# Side-chain replacements in a minibinder against a Streptomyces NUDIX protein

The starting design is a helical minibinder of 68 residues that lays its second helix across strands and loops of a NUDIX domain-containing protein from Streptomyces.

Target sequence: MKERVRAVLITPAHTMLIIRRTVPGRDVYHVLVGGGIEDGDPTPEAALHREIHEEIAGKAHIVRLLGTLADTEREEIQHVYLAEVRTWAFDDRTGSEFTRVDRGTYELVETPLTTPEALAALNLQPPSVLPLIQEVMSEWA

Starting design: MSLEEFIEYYKRVFEGASEEDLEFLFEFYMEMLLHRFGKQLTPEEIEEVRRIFKRVKDRVARELRARR

Folding the sequences together gives this model.
């Protein structure tokens, strides 16, 4: 079973950092920052710190685990954390090197946490992260 | 959330923090203060809250060192 870590990254402005994917021929979608747990990672939290540093040059404070999402069809487990971040680097390079037919972009974006409707419009993948983010929104309502 | 409630929330955050996170949390919540309350507060009031936050940070740091 492949294990992954993901972060709901919250800034001091009460916004969320997410990755926007624009792939030709597909609807725009968004994913949380994160990635696979590697053999050298002593804990899921350590893996998350590494992924945040690698993907956005950020240092985060991990607040808590929001939930664990299973995809038995793909044999994956995703641990989703709430984390706070102050600084980051923006990277919008295209993903052309991962496939020859895929010229999509990979862009870090900052989005307000305003309403369930606005959040749903992001087309988050996997969709099961949506209730976890809604829980965070409700804590600051 | 009122300014008073925000300050109490900040204090609770520090209750659970590790020593290596204290400076990050201080800066994060000072910046959040400015986003939420900056238009309502004078520079003098902001500095007063900064002093409160710094005293909380320094007290927790001392308590954590004493527990080692």
């Amino acid at each position: 079973m492949k294990e992954r870590v993901r972060a709901v990254l919250i800034t001091p402005a009460h916004t969320m950092l997410i990755i926007r994917r624009t792939v030709p021929g597909r609807d725009v979608y968004h994913v949380l920052v994160g990635g696979g747990i590697e053999d050298g990672d002593p804990t899921p939290e350590a893996a998350l710190h590494r992924e945040i540093h690698e993907e956005i040059a950020g240092k985060a404070h991990i607040v808590r685990l929001l939930g664990t999402l299973a995809d038995t069809e793909r044999e994956e487990i995703q641990h989703v954390y709430l984390a706070e971040v102050r600084t980051w680097a923006f990277d919008d390079r295209t993903g052309s090197e991962f496939t020859r037919v895929d010229r999509g972009t990979y862009e870090l974006v900052e989005t307000p946490l305003t309403t369930p409707e606005a959040l749903a419009a992001l087309n988050l993948q996997p969709p099961s992260v949506l209730p976890l983010i809604q829980e965070v929104m409700s804590e600051w309502a | 959330m009122s300014l008073e409630e925000f300050i109490e929330y900040y204090k609770r955050v520090f209750e659970g923090a590790s020593e290596e996170d204290l400076e990050f949390l201080f800066e994060f919540y000072m910046e959040m203060l400015l986003h939420r309350f900056g238009k309502q507060l004078t520079p003098e009031e902001i500095e007063e809250v900064r002093r409160i936050f710094k005293r909380v940070k320094d007290r927790v740091a001392r308590e954590l060192r004493a527990r080692r």

Along that helix, the binder's Asp21 and Leu25 meet target His61, while its Phe24, Phe28 and Tyr29 cover the strand around target Glu84. Binder Glu27 and Glu31 lie against target Arg86, and binder His35 rests on the loop at target Pro12 and Ala13. The binder's Met1, Tyr9, Met32 and Arg36 gather around target Trp140. Every structure and binding outcome here is computed, and none is measured.

## Glu31Arg and Arg36Leu

Glu31Arg with Arg36Leu is predicted to render the binder far less potent than the starting design. Binder Glu31 originally forms a salt bridge with target Arg86, and binder Arg36 lies against target His14 and Trp140. The variant cannot be placed reliably. Repulsion between the new Arg31 and target Arg86 is a plausible cause, though this design does not separate the replacements.

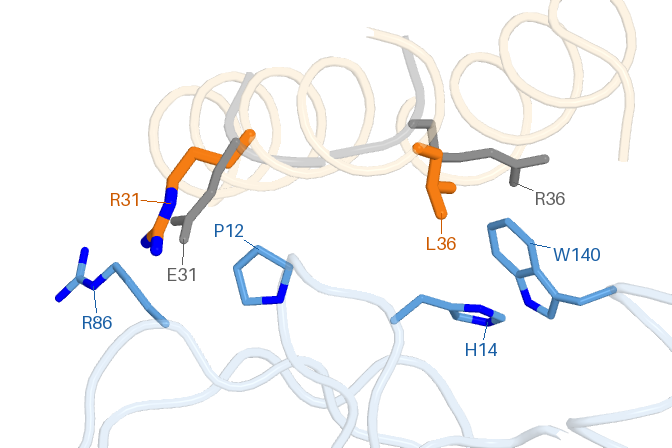
Glu31Arg and Arg36Leu near target Pro12, His14, Arg86 and Trp140, with old side chains gray, new ones orange and target residues blue. The close-ups each come from a single predicted structure, whose polar contacts are dashed; only those that persist from model to model count as bonds in the text.

## Phe28Asp

Given Phe28Asp, the design is expected to fall far short of the starting design in binding. Binder Phe28 sits mid-interface against target Thr11, Pro12, Glu84, Val85 and Arg86. With aspartate, no dependable binding mode emerges. A small carboxylate probably leaves this surface uncovered and brings a like charge near target Glu84.

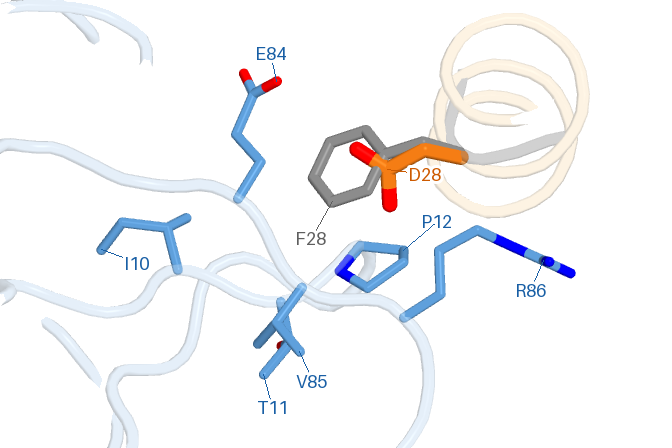
Phe28Asp laid onto the earlier design's pose, among target Ile10, Thr11, Pro12, Glu84, Val85 and Arg86.

## Glu27Asp and Arg36Leu

Bearing Glu27Asp and Arg36Leu, the binder is predicted to bind more strongly than the starting design. The shorter Asp27 stays against target Arg86 and adds a salt bridge to it. Leu36 gives up target His14 but keeps target Trp140, whose indole suits a nonpolar neighbour. Binder Phe28 also reaches target Ile10. Either replacement could account for the gain, and both carry forward in the best design so far.

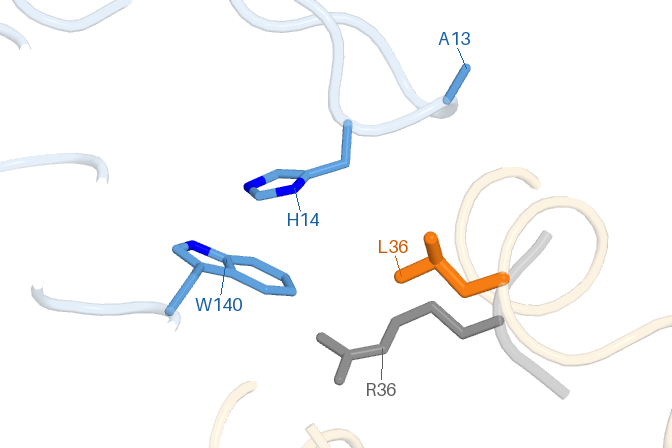
Arg36Leu beside target Ala13, His14 and Trp140.

## Phe28Ile and Glu31Phe

Phe28Ile with Glu31Phe appears highly detrimental to predicted binding. The pair removes both the binder's central aromatic ring and a carboxylate paired with target Arg86, and the placement becomes uncertain. Hydrophobic character alone seems insufficient across these positions, although the loss cannot be divided between them.

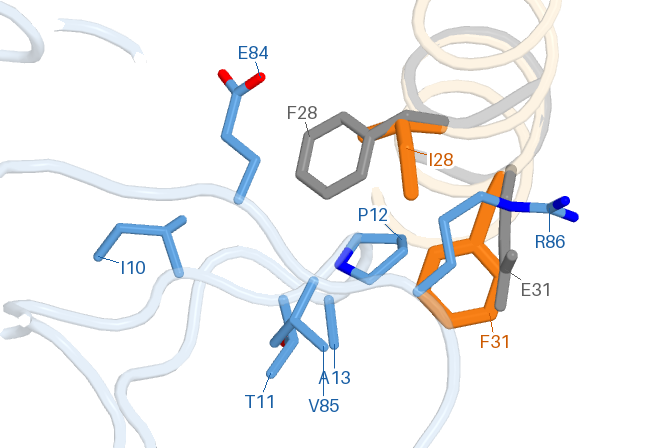
Phe28Ile and Glu31Phe laid onto the earlier design's pose, near target Pro12, Glu84, Val85 and Arg86.

## Arg67Ala

Arg67Ala leaves the binder's computed potency about level with the best design so far. The position lies near the end of the third helix, where neither side chain keeps contact with the target, which probably explains the indifference. The replacement is not kept.

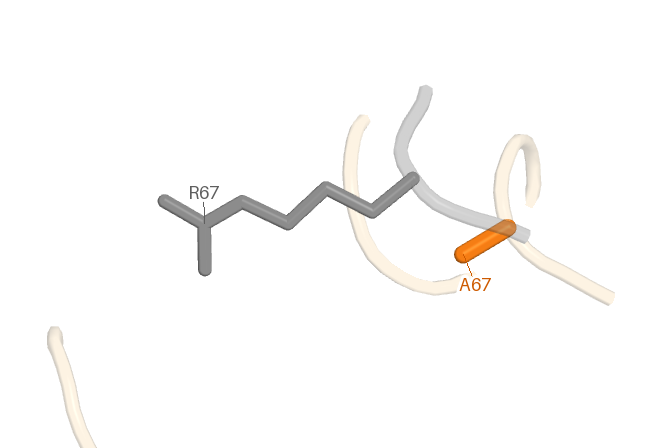
Arg67Ala, with no target residue close enough to be drawn.

## Met32Arg and Lys39Gly

Given Met32Arg and Lys39Gly, the design is expected to bind less well than the best design so far. Binder Met32 nestles among target Pro12, His14 and Trp140. Arginine adds hydrogen bonds to the backbone of target Thr11 and Pro12 but loses His14. Binder Phe24 gains target Ala60, while binder Phe28 loses target Ile10. The cost of partly burying a charge may outweigh the new bonds. Binder position 39 has no lasting target contact, but glycine there could loosen the helix.

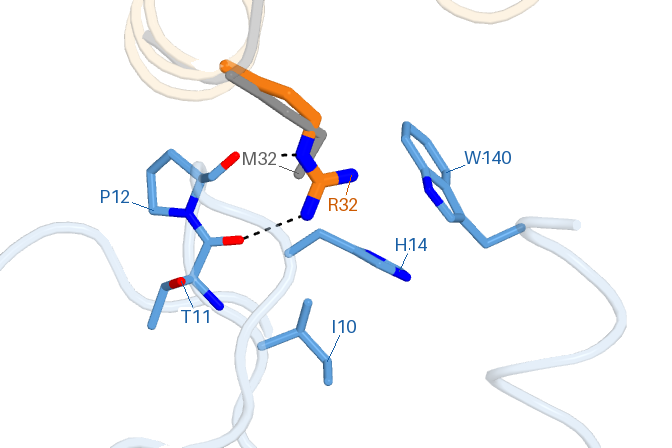
Met32Arg among target Ile10, Thr11, Pro12, His14 and Trp140.

## Asp21Met

Bearing Asp21Met, the binder is modelled as binding far less strongly. Asp21, early in the second helix, hydrogen-bonds to target His61. Methionine still touches that histidine but forms no such bond, suggesting that this edge of the site needs a polar partner as well as contact.

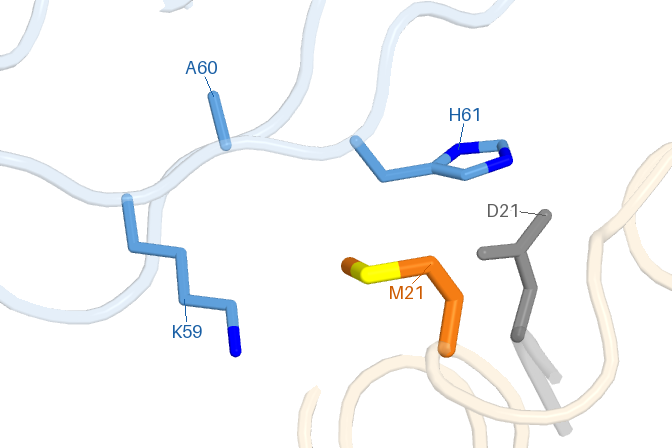
Asp21Met beside target Lys59, Ala60 and His61.

## Asp27Leu and Leu36Phe

Asp27Leu with Leu36Phe appears very damaging to computed binding. Leucine cannot maintain the salt bridge from binder position 27 to target Arg86, and phenylalanine may be too bulky where binder Leu36 meets target Trp140. Without a trustworthy model of the complex, both explanations remain open.

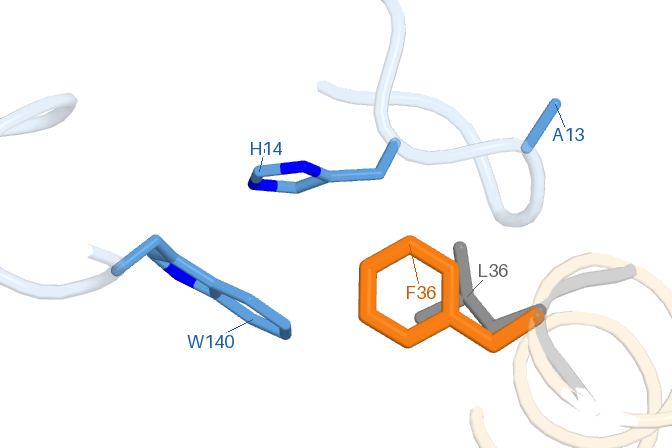
Leu36Phe laid onto the earlier design's pose, beside target Ala13, His14 and Trp140.

## Met1Arg and Glu31Asn

Met1Arg with Glu31Asn is predicted to render the binder much less potent. Binder Met1 normally leans on target Trp140, and arginine makes that side chain charged. Asparagine is shorter than binder Glu31 and lacks the charge that pairs with target Arg86. The design finds no convincing position, and either change could be responsible.

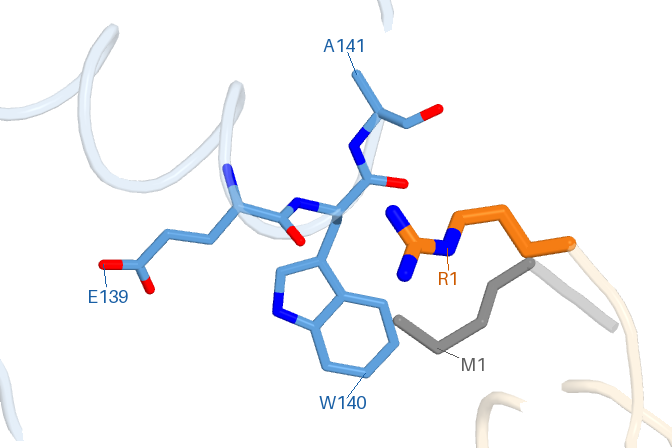
Met1Arg laid onto the earlier design's pose, near target Glu139, Trp140 and Ala141.

## Phe24Gln and Phe28Pro

Given Phe24Gln and Phe28Pro, binding is expected to fall far below that of the best design so far. Both binder rings cover target Glu84, Val85 and Arg86, and the variant has no well-defined placement. Besides the lost nonpolar surface, a mid-helix proline may distort the backbone that presents the other contacts.

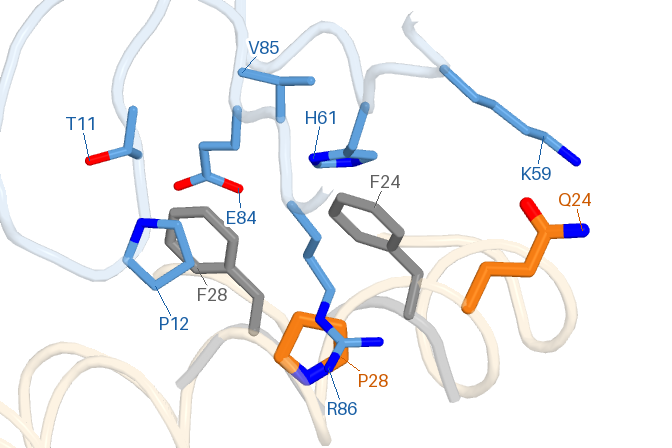
Phe24Gln and Phe28Pro laid onto the earlier design's pose, near target Pro12, His61, Glu84, Val85 and Arg86.

## Glu31Gln

Bearing Glu31Gln alone, the binder is predicted to bind much less strongly. Glutamine is nearly the same size as glutamate and could in principle still rest on target Pro12, but it cannot form a salt bridge with target Arg86. Even this small change leaves the complex uncertain. A need for negative charge here would also fit the designs containing arginine, phenylalanine and asparagine.

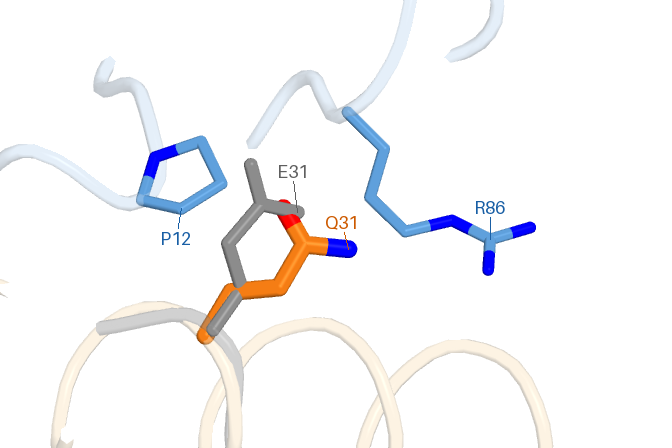
Glu31Gln beside target Pro12 and Arg86.

## Met1Lys and Phe24Thr

Met1Lys with Phe24Thr appears strongly detrimental to modelled binding. Binder Phe24 stretches from target His61 to Arg86, a surface that threonine is probably too small to cover. Lysine introduces a charge where binder Met1 meets target Trp140. No reliable arrangement results, and neither replacement can be singled out.

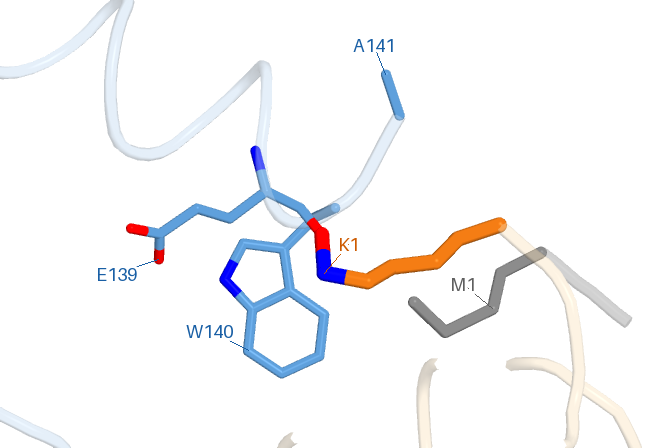
Met1Lys near target Glu139, Trp140 and Ala141.

## Phe28Met

Phe28Met renders the binder far less potent in the prediction. Binder Phe28 fits between the target segments Ile10 to Pro12 and Glu84 to Arg86. Methionine is nonpolar and fairly large, yet the design no longer docks convincingly. Together with the other replacements here, this suggests that the site depends on a flat, rigid ring.

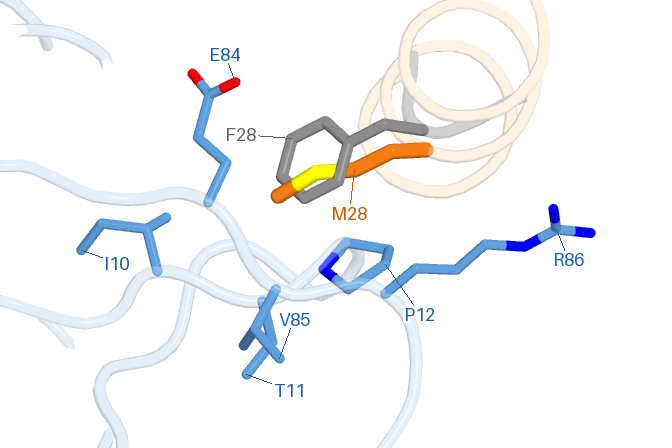
Phe28Met among target Ile10, Thr11, Pro12, Glu84, Val85 and Arg86.

## Glu5Lys

Given Glu5Lys, the design is expected to surpass the best design so far in binding. Neither residue at this first-helix position holds a contact with the target, so the contacts do not explain the gain. Reversing a charge in a glutamate-rich stretch might ease repulsion within the binder. Lys5 carries forward with Asp27 and Leu36.

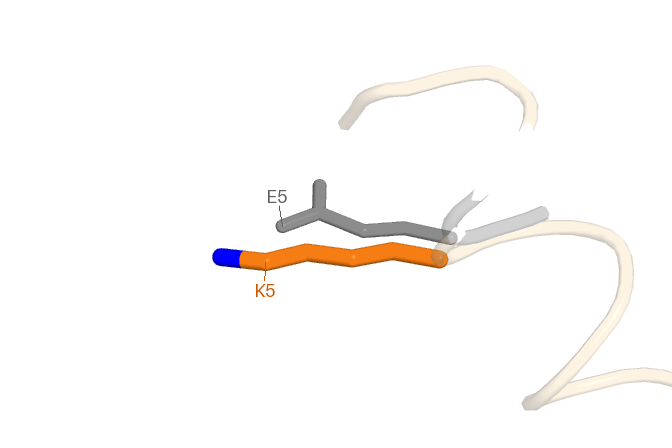
Glu5Lys, with no target residue near enough to be shown.

## Tyr9Glu

Bearing Tyr9Glu, the binder is computed to bind far less strongly. Tyr9 reaches from the first helix to target Trp140. Glutamate loses that contact, and binder Leu36 also parts from the tryptophan. The tyrosine therefore seems to help organize a nonpolar cluster around the indole.

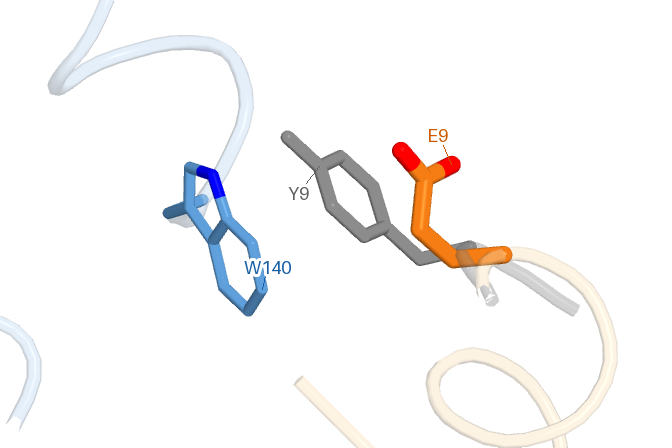
Tyr9Glu near target Trp140.

## Phe14Ala and Ser18Pro

Phe14Ala with Ser18Pro appears highly beneficial to predicted binding. Binder position 14 has no persistent target contact before or after. Pro18, in the loop preceding the second helix, just grazes target His61, and binder Phe24 gains target Ala60. These modest changes hardly explain so large a gain. Proline may stiffen the loop, or alanine may let the helices settle differently. Both replacements join the best design so far.

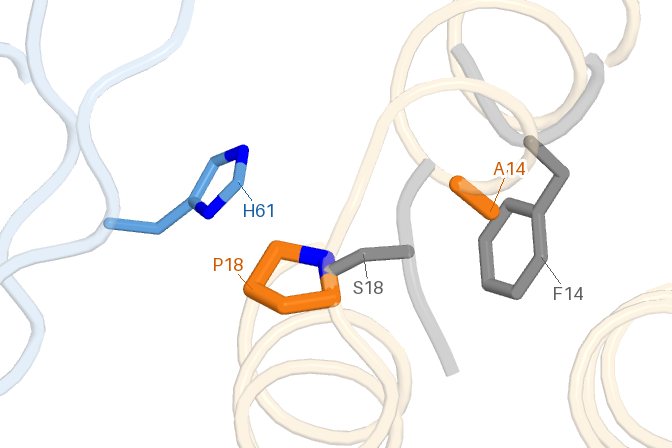
Phe14Ala and Ser18Pro shown with target His61.

## Tyr29Phe and Leu36Arg

Tyr29Phe with Leu36Arg is predicted to render the binder far less potent. Phe29 still rests on target Glu84 but lacks the hydroxyl that hydrogen-bonds to it. The restored Arg36 only brushes target Trp140, and binder Phe24 loses target Ala60. Both the missing bond and the looser packing may contribute, and neither replacement is kept.

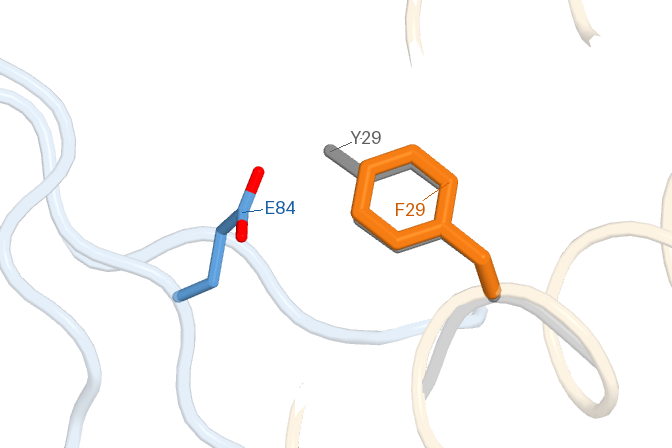
Tyr29Phe beside target Glu84.

## Glu5Lys, Phe14Ala, Ser18Pro, Glu27Asp and Arg36Leu together

The best design overall carries these replacements. Its predicted binding is far better than that of the starting design, and its interface is modelled with confidence.

Final sequence: MSLEKFIEYYKRVAEGAPEEDLEFLFDFYMEMLLHLFGKQLTPEEIEEVRRIFKRVKDRVARELRARR

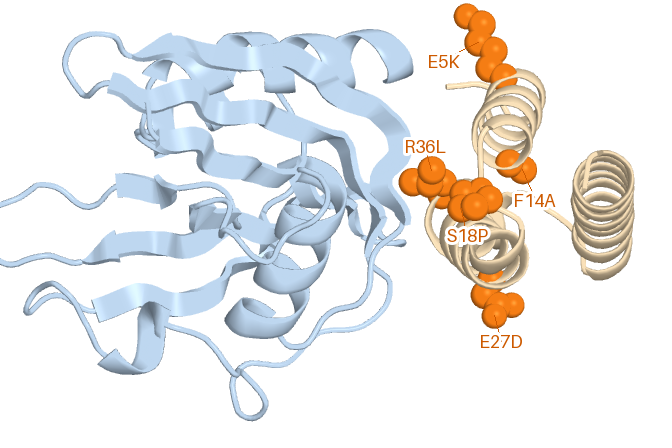
The final complex, with the target pale blue, the binder pale orange and side chains that differ from the start as orange spheres.

## What this target wants from a binder

The predictions favor a helix with phenylalanine at binder position 28, and probably 24, covering target Glu84 to Arg86. Around this core they favor specific polar partners on the binder: Asp21 for target His61, Glu31 and probably Asp27 for target Arg86, and possibly the Tyr29 hydroxyl for target Glu84. Target Trp140 is best served by uncharged packing from binder Tyr9, with Met1, Phe6, Met32 and Leu36 alongside, though only Tyr9 is tested alone. Outside the main interface, the predictions favor binder Lys5 and the pairing of Ala14 with Pro18.

They argue against removing the binder's acidic anchors, trading its central ring for even a nonpolar chain, or placing charged side chains against target Trp140.